Designing a minibinder against maleylacetate reductase

How does a small helical protein hold on to a surface where hydrophobic side chains lie scattered among charged and polar ones? This site on maleylacetate reductase mixes leucines, arginines, glutamates and lysines across helices, strands and loops. Covering nonpolar surface is generally favorable, but any polar group buried with it pays for losing its water.

The target sequence is: MLQSFTFDSAIPRVVFGVVGLDVLAAETASLGVCAPLLVTTRRGAAKWTSFPDSSPFAIAGLYDGAEVHTPVNVTEDALRYARSVRADGFVSFGGGSSIGLGKALSLRTGLPHLAIPTTYSGSEMTSILGETSQGKKQTHRNRAILPATVLYDVSNTRDLPTPVSVMSGLNAIAHAVEAMYAQNGSPLISDIAERAISAMARAIPNIVETPSDLVARQDALYGAWLAGICLNAAGMGLHHKLCHELGGAFDLPHAELHAILLPHTLAYNQIAMAEAYGRLQAALGDPSPQHRLFEFARVDGIPRSLATLKMPREGIDSTVARVLSNPYWNPRPLEAAPLRDLIERAWNGAVPDSPM

The starting binder, 92 residues long, is: MGWGFTPKQAARDRAFAREQIEEFEREVDEKEARLDDPAFTPEDREEMISHFNWLISILRIDLEFLEEVPDSEDLIERIEALIARMREIMAR

The two are predicted to dock like this:
Amino acid sequence: MLQSFTFDSAIPRVVFGVVGLDVLAAETASLGVCAPLLVTTRRGAAKWTSFPDSSPFAIAGLYDGAEVHTPVNVTEDALRYARSVRADGFVSFGGGSSIGLGKALSLRTGLPHLAIPTTYSGSEMTSILGETSQGKKQTHRNRAILPATVLYDVSNTRDLPTPVSVMSGLNAIAHAVEAMYAQNGSPLISDIAERAISAMARAIPNIVETPSDLVARQDALYGAWLAGICLNAAGMGLHHKLCHELGGAFDLPHAELHAILLPHTLAYNQIAMAEAYGRLQAALGDPSPQHRLFEFARVDGIPRSLATLKMPREGIDSTVARVLSNPYWNPRPLEAAPLRDLIERAWNGAVPDSPM
Amino acid sequence: MGWGFTPKQAARDRAFAREQIEEFEREVDEKEARLDDPAFTPEDREEMISHFNWLISILRIDLEFLEEVPDSEDLIERIEALIARMREIMAR
């Protein structure tokens, strides 16, 4: 049978490996940026507070006020600071908060954005920006949001704590899994997703055993890059929708939600995945992908249930109602009883089960 | 939009602002046309209002910066008109 599909996405320039300040200087120069504003969190700023006098890389200033959910007032504050120091581009250093601020600044100015991720979130590969104004989250897609260049420096992930690394890696796997069955998927995205999952599956056990293993960190970062391409190119399904609903309704932490829910949302969708499930078995090297993912999360410091996150049990029925009232494409139809069972198992921390 | 008032930087800032204004005008046109669609829901209206307020927040910063960019009077007037138009649509 002939296959028909559309692929309509963009991928930034990527420099991958262990890089130094000379490479960073060369890459900013190639964008025409002479005096970038460095944007990061207070925690991330520590790396950038001392430069050798002979450093090939210089900044116009450092803004360390990046926050989760990218509040518009923080963006506006950073923008005024950028103007005051005459910045001609942006370098973001960190995870979603820092990269989100860089995206928001580039969107408003048209100035180039170079991203240096320190997590496996994949935000650096997307044209998607979430900003918060007066407590309301707004998500926007615009080609100007996509960073121009991404530097993947493996050494920047070496000190990411083990439980954070595993949860971030599972988040990357979630992007790739949902891309494999996306309504707007393609053979290209399915191939990329499979490789992303395979790379991350090699990385996670090795990071748990030896957190400073740079080969494992390279595998994880490579997997995260490919998962980010999937996140930008393909629509997400039940897993991401449920994480958003629970996170918003009960103020639950993003990384923990993905780690807890992914095995269960995968189990729900198993019967509707056809060939994609077999590819997932191959990528994870396991006849039961959901059980393998559940076992990846067996790490000290990773919560194992929604109950541990303090989600009220009585919130299960209201979550089912909200998911069903705002339908989202999903390969398996969303129905009240199976969805409730999924959330209840996640609430209890039960082993993911066969599809219902 | 960038900064500084070298002739090259000013020209780049004006060009970027013009493209952004044109993009936002197209978005407003598309949303306004949907108001007459019988399938337009109250939820769709809330989404439009949220999006317009987000566009307005961006355009207000443009106004602040363009005041210091030479030969920007036409762009400033166009932004002010676009903001007023969005507010009028939201009030319908």

None of these binders has been made or assayed, so structures and binding effects alike are predictions. Each step applies replacements to the parent sequence, meaning the best binder so far, and is judged against it.

Step 1. Problem: Binder Gly4 has no lasting target contact, Ile61 rests against target Glu76 and Leu79, and binder Asp62 grazes target Arg108. Do p.Gly4Asn, p.Ile61Ala and p.Asp62Gln improve complementarity at the interface? Solution: Yes, predicted binding improves, and this becomes the parent sequence. In the binder, Asn4 stays unengaged, while Ala61 meets target Arg108 and Gln62 hydrogen bonds to that arginine's backbone. A smaller residue at 61 may let the helix settle differently, though no replacement can be credited alone.

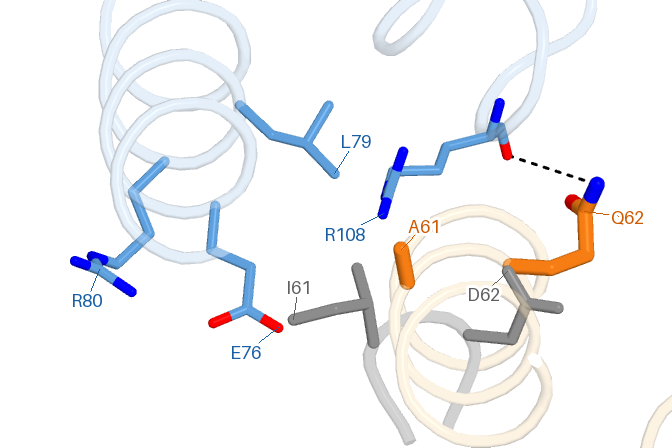
Binder p.Ile61Ala and p.Asp62Gln are shown with old side chains in gray, new ones in orange, and target Glu76, Leu79, Arg80 and Arg108 in blue. These views use one predicted model apiece and draw its polar contacts as dashes; the discussion ignores those that don't recur across predictions.

Step 2. Problem: Met1, in the binder's opening loop, brushes target Arg86. Can you tell whether p.Met1Glu damages the interface? Solution: It likely benefits binding instead, and is carried forward. Glu1 lies against target Arg86, and binder Gln20 gains a hydrogen bond to target Asn142, although binder Gln62 loses its bond. Attraction between opposite charges is a plausible reason.

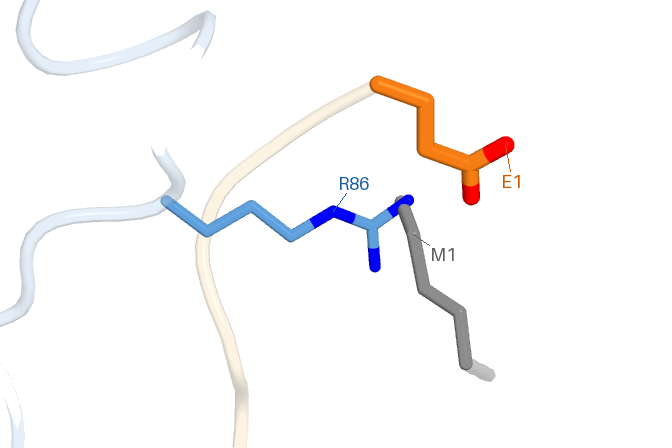
Binder p.Met1Glu appears beside target Arg86, with the old binder laid onto the new pose.

Step 3. Problem: Trp54, on the binder's second helix, hydrogen bonds to target Glu131 and also contacts Ser133, Gln138, Thr139 and His140. What outcome do you expect from p.Trp54Phe? Solution: Binding is likely impaired relative to the parent sequence, which stays. Phe54 reaches target Val72 and Thr132 but lacks the indole nitrogen that bonds to Glu131, a loss that may go uncompensated in this background.

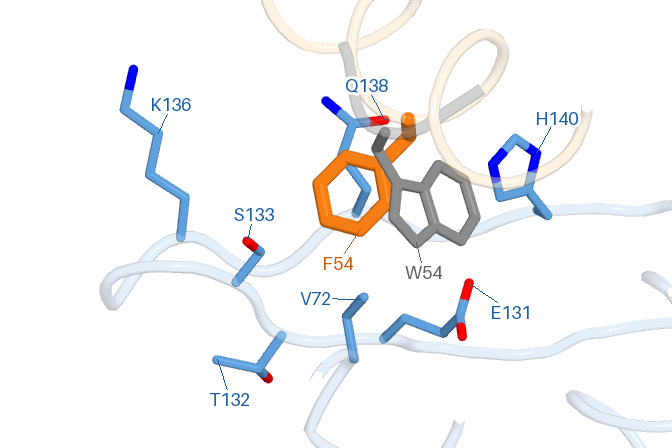
Binder p.Trp54Phe is drawn among target Val72, Glu131, Gln138 and His140.

Step 4. Problem: Binder Ser50 skims target Lys136 and Gln138, binder Trp54 bonds to target Glu131, and binder Glu68 forms a salt bridge with target Arg83. In what direction, if any, do p.Ser50Thr, p.Trp54Phe and p.Glu68Asp move binding? Solution: Upward, by prediction, and all three enter the parent sequence. Asp68 keeps the bridge, Thr50 remains peripheral, and Phe54 now extends to target Lys136 and Lys137, while binder His51 meets target Gln138. Since Phe54 alone fares worse, one or both companions probably help it seat against the target's strands.

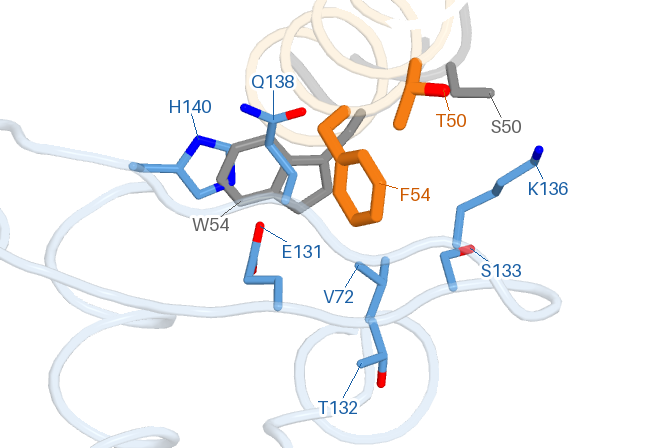
Binder p.Trp54Phe and p.Ser50Thr face target Val72, Glu131, Lys136, Gln138 and His140.

Step 5. Problem: Binder Glu1 now only grazes target Arg86, while binder Thr50 skirts the strands that Phe54 covers. Would reverting them with p.Glu1Met, p.Thr50Ser and p.Phe54Trp hurt the binder's grip? Solution: Yes, modelled binding weakens, and the parent sequence stands. Trp54 regains its bond to target Glu131 but leaves Val72, Thr132, Lys136 and Lys137, and binder Gly2 loses its backbone bond to target Arg86. The recovered bond apparently cannot repay these losses.

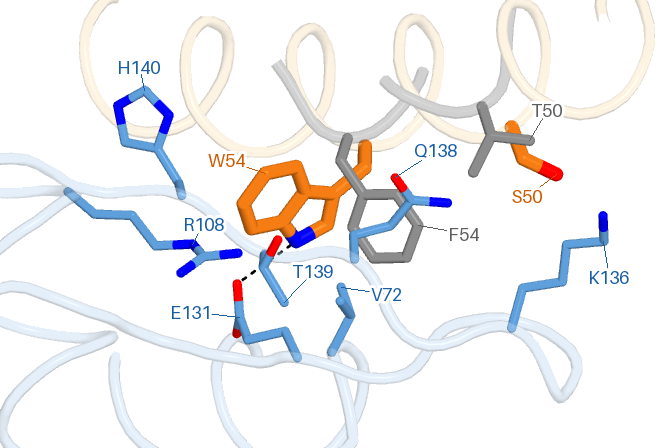
Binder p.Phe54Trp and p.Thr50Ser are shown with target Glu131, Lys136, Gln138, Thr139 and His140.

Step 6. Problem: Binder Trp3 nestles among target Leu79, Ala82, Arg83 and Arg86 and bonds to the Ala87 backbone. Binder Ser57 lightly touches target Val72, Glu76 and Arg108, and binder Ile58 leans on target Leu107 and Arg108. True or false: p.Trp3Tyr, p.Ser57Ile and p.Ile58His make a weaker binder? Solution: True, it is predicted to be far weaker and is set aside. Tyr3 contacts target Arg83 and Leu111 without the backbone bond, Ile57 meets target Val72, and His58 turns to target Glu131 and His140. Disturbing two hydrophobic contacts together may explain the large drop.

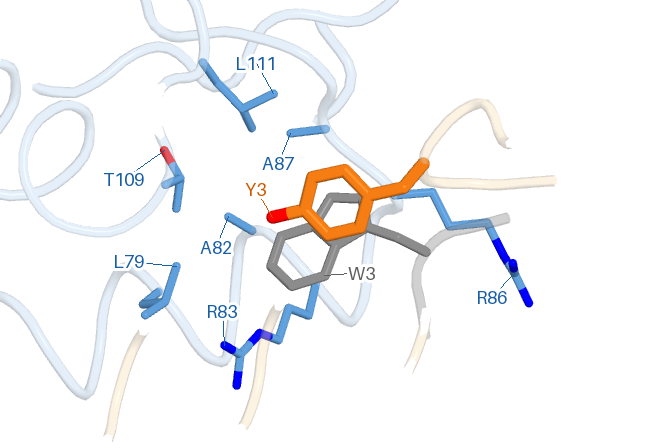
Binder p.Trp3Tyr sits near target Leu79, Arg83, Ala87 and Leu111.

Step 7. Problem: Binder Trp3 and Ile58 have those same starting contacts, and Glu22, on the binder's first helix, has no steady partner. Do p.Trp3Tyr, p.Glu22Ala and p.Ile58His improve the fit? Solution: No, computed binding worsens greatly, and none is kept. Tyr3 retains only target Arg83, Ala22 stays unengaged, and His58 stays in place with a hydrogen bond to target Arg108. Suspicion falls on the two replacements shared with step 6, though their effects are not separated here.

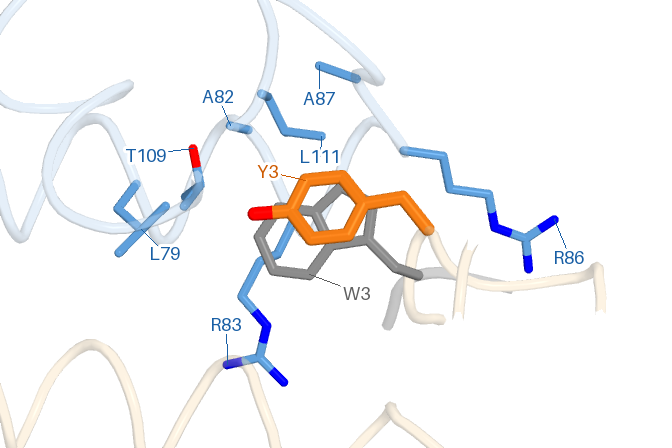
Binder p.Trp3Tyr is viewed with target Leu79, Ala82, Arg83 and Arg86.

Step 8. Problem: Binder Trp3 fills its niche beside target Leu79, binder Phe24 brushes target Asn142, and Met90, on the binder's third helix, makes no lasting contact. Can you say whether p.Trp3Tyr, p.Phe24Tyr and p.Met90Lys damage the interface? Solution: Yes, binding likely suffers, so the parent sequence remains. Tyr3 bonds to the target's Arg83 backbone but abandons Leu79 and Arg86, while Tyr24 and Lys90 add little or no contact. Tyrosine may fill the niche less fully than tryptophan.

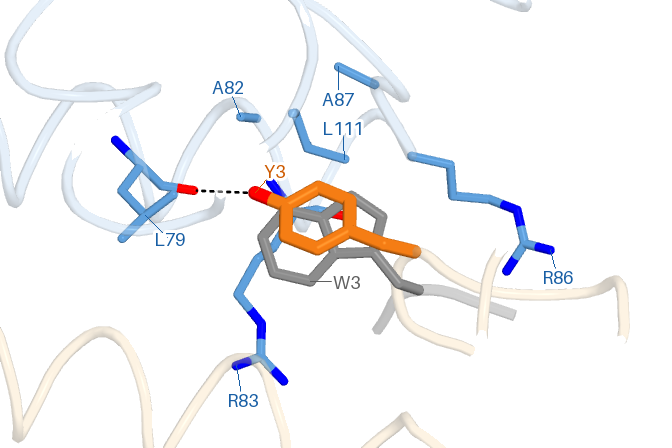
Binder p.Trp3Tyr is pictured against target Ala82, Arg83, Arg86 and Ala87.

Step 9. Problem: Binder Phe16 covers target Thr109, Gly110 and Ala144, binder His51 bonds to target Gln138, and binder Phe54 spans the strands. What is the expected outcome of p.Phe16Asn, p.His51Ser and p.Phe54Glu? Solution: Binding is likely impaired, and the variant is dropped. Asn16 bonds to the target's Gly110 backbone, but Ser51 and Glu54 scarcely reach the surface. New hydrogen bonds from binder Gln9 and Arg12 seem insufficient to replace the lost aromatic packing.

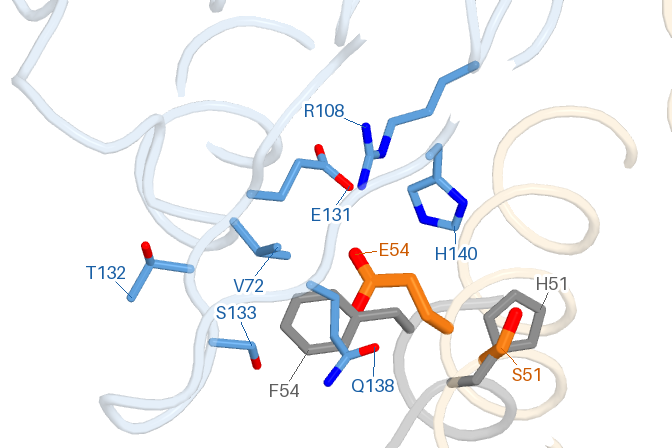
Binder p.Phe54Glu and p.His51Ser appear with target Val72, Glu131, Gln138 and His140.

Step 10. Problem: Binder Glu1 grazes target Arg86, binder Ser57 skims target Val72, and binder Phe54 lies across the strands. Which way, if at all, do p.Glu1Gly, p.Phe54Val and p.Ser57Gln move binding? Solution: Sharply downward in the prediction, leaving the parent sequence unchanged. Gly1 has no steady contact and Val54 keeps only target His140, although Gln57 bonds to target Ser133. Valine is hydrophobic but probably too short for this broad patch, and the other replacements may contribute.

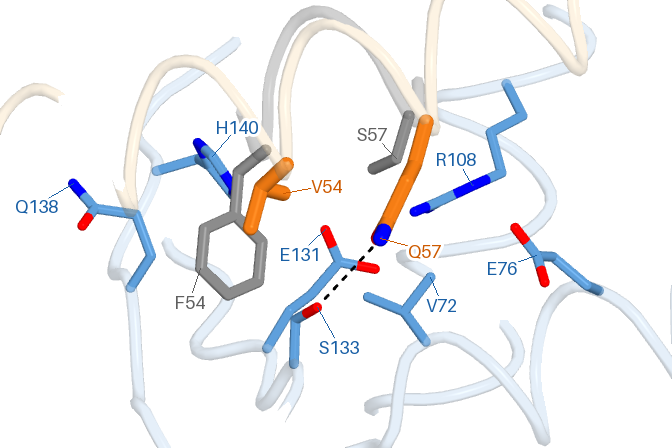
Binder p.Phe54Val and p.Ser57Gln are drawn with target Val72, Ser133, Gln138 and His140.

Step 11. Problem: Binder Ile58 rests on target Leu107 and Arg108. Would p.Ile58His alone loosen the binder's hold? Solution: Yes, it is expected to weaken binding greatly, so Ile58 stays. His58 keeps both neighbors and adds hydrogen bonds to target Arg108 and Glu131, so the contacts do not explain the result. Burying a polar ring may cost more than those bonds return. This replacement could account for much of the loss in steps 6 and 7.

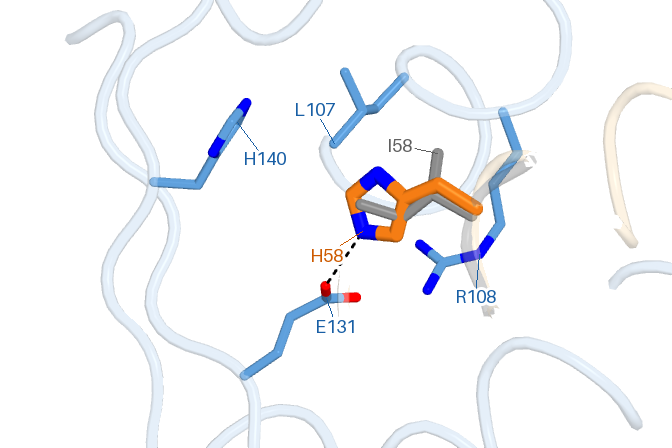
Binder p.Ile58His lies among target Leu107, Arg108, Glu131 and His140.

Step 12. Problem: Binder Ala61 sits against target Arg108. True or false: p.Ala61Tyr weakens the binder? Solution: True, modelled binding is much weaker, and Ala61 is retained. Tyr61 adds contact with target Leu79 and Thr109, but binder Trp3 loses target Leu79 and its bond to Ala87, and binder Gly2 releases target Arg86. The large ring appears to crowd the opening loop out of position.

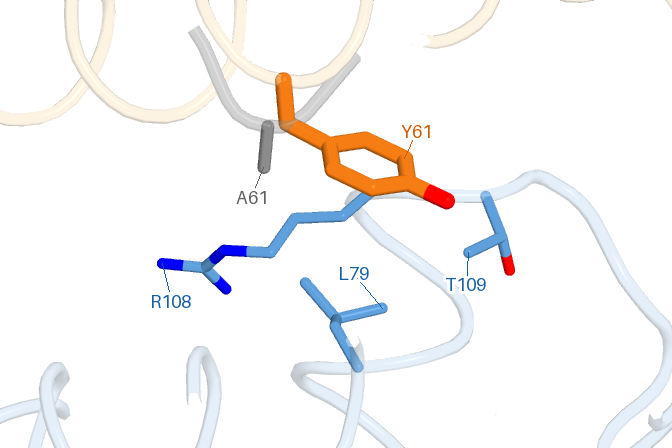
Binder p.Ala61Tyr is shown beside target Leu79, Arg108 and Thr109.

Step 13. Problem: Binder Trp3 occupies its niche, Phe54 covers the strands, and Gln62 just reaches target Arg108. Do p.Trp3Gln, p.Phe54Asn and p.Gln62Asp make the surfaces more complementary? Solution: No, predicted binding is far worse, and the parent sequence stands. The variant cannot be placed reliably on the target, so its contacts are unknown. Exchanging two large aromatic groups for amides is a plausible cause.

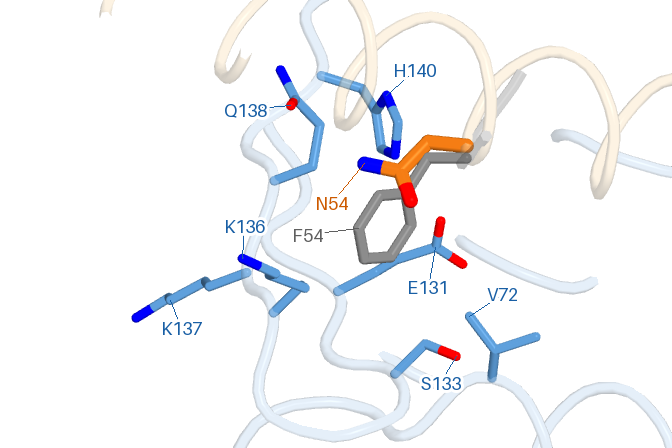
Binder p.Phe54Asn is overlaid on the earlier design's pose, near target Val72, Glu131, Gln138 and His140.

Step 14. Problem: Binder Arg12 brushes target Leu31, binder Phe16 lies over target Thr109, Gly110 and Ala144, and binder Ser57 skims target Val72, Glu76 and Arg108. Can you judge whether p.Arg12Asp, p.Phe16His and p.Ser57Phe harm the interface? Solution: Yes, binding likely suffers severely, and none is adopted. The modelled placement is too uncertain to read contacts from. Charge reversal at 12, polarity at 16 or bulk at 57 could each contribute.

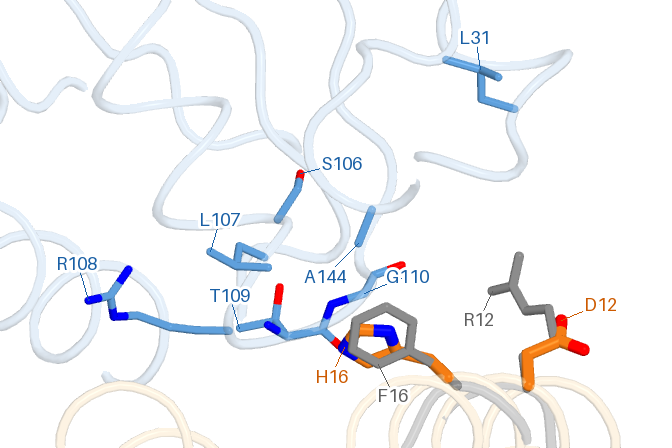
Binder p.Phe16His and p.Arg12Asp are overlaid on the earlier design's pose, with target Leu31, Thr109, Gly110 and Ala144.

Step 15. Problem: Binder Glu1 grazes target Arg86, binder Thr50 skirts target Lys136, Lys137 and Gln138, and binder Asp68 pairs with target Arg83. How should p.Glu1Lys, p.Thr50Phe and p.Asp68Phe compare with the parent sequence? Solution: Binding is likely much impaired, and they are discarded. Phe50 presses on both target lysines as binder Phe54 loses them, and Phe68 touches target Arg83 without a salt bridge. Lys1 puts positive charge near target Arg86. Competition between the rings and poorer charge matching may both matter.

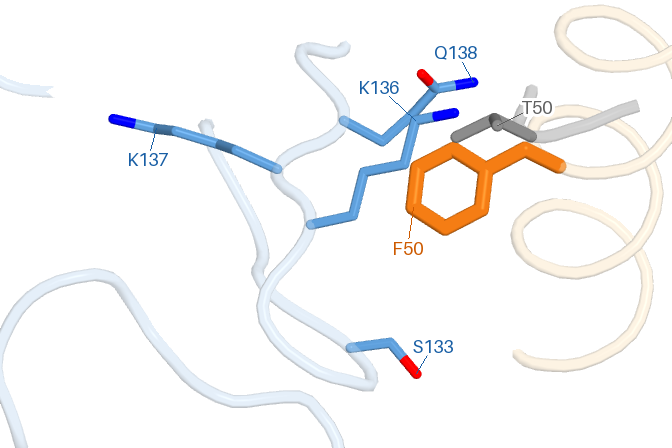
Binder p.Thr50Phe appears with target Ser133, Lys136, Lys137 and Gln138.

The best design overall is the one from step 4: EGWNFTPKQAARDRAFAREQIEEFEREVDEKEARLDDPAFTPEDREEMITHFNFLISILRAQLEFLEDVPDSEDLIERIEALIARMREIMAR

It carries p.Met1Glu, p.Gly4Asn, p.Ser50Thr, p.Trp54Phe, p.Ile61Ala, p.Asp62Gln and p.Glu68Asp. It is predicted to bind far better than the starting design, with a confidently modelled interface.

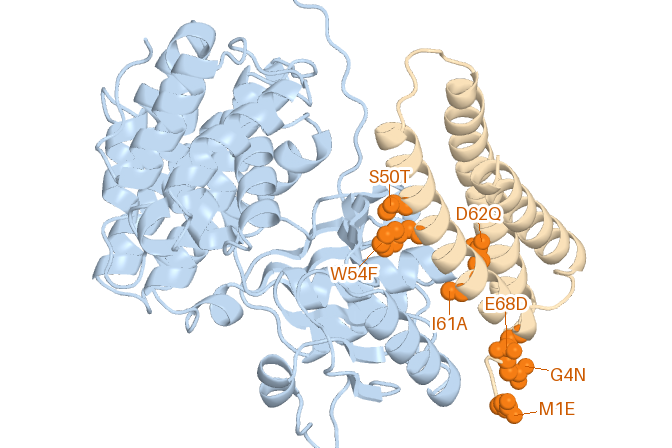
The final complex shows the target in pale blue, the binder in pale orange, and side chains that differ from the start as orange spheres.

What, then, does this target want? The predictions favor nonpolar packing at several separate places. Binder Trp3 fills the niche around target Leu79 and Arg83, binder Phe16 covers target Thr109 and Gly110, and binder Ile58 meets target Leu107 and Arg108. Binder position 54 needs an aromatic ring over the strands, with phenylalanine coming out ahead of tryptophan only alongside Thr50 and Asp68. Small residues at binder positions 50 and 61 seem to leave room for Phe54 and Trp3.

Around these, the favored design pairs binder Glu67 and Asp68 with target Arg83 and places binder Glu1 near target Arg86. Hydrogen bonds run from the binder's Gly2 backbone, Gln20 and His51 to target Arg86, Asn142 and Gln138, respectively.

The clearest things to avoid, each tried alone, are histidine at binder position 58 and tyrosine at 61. With less certainty, because the replacements come in groups, the predictions also disfavor smaller or more polar residues at 3 and 16, nonaromatic ones at 54, bulk at 50 and 57, and removing the acids near the target's arginines.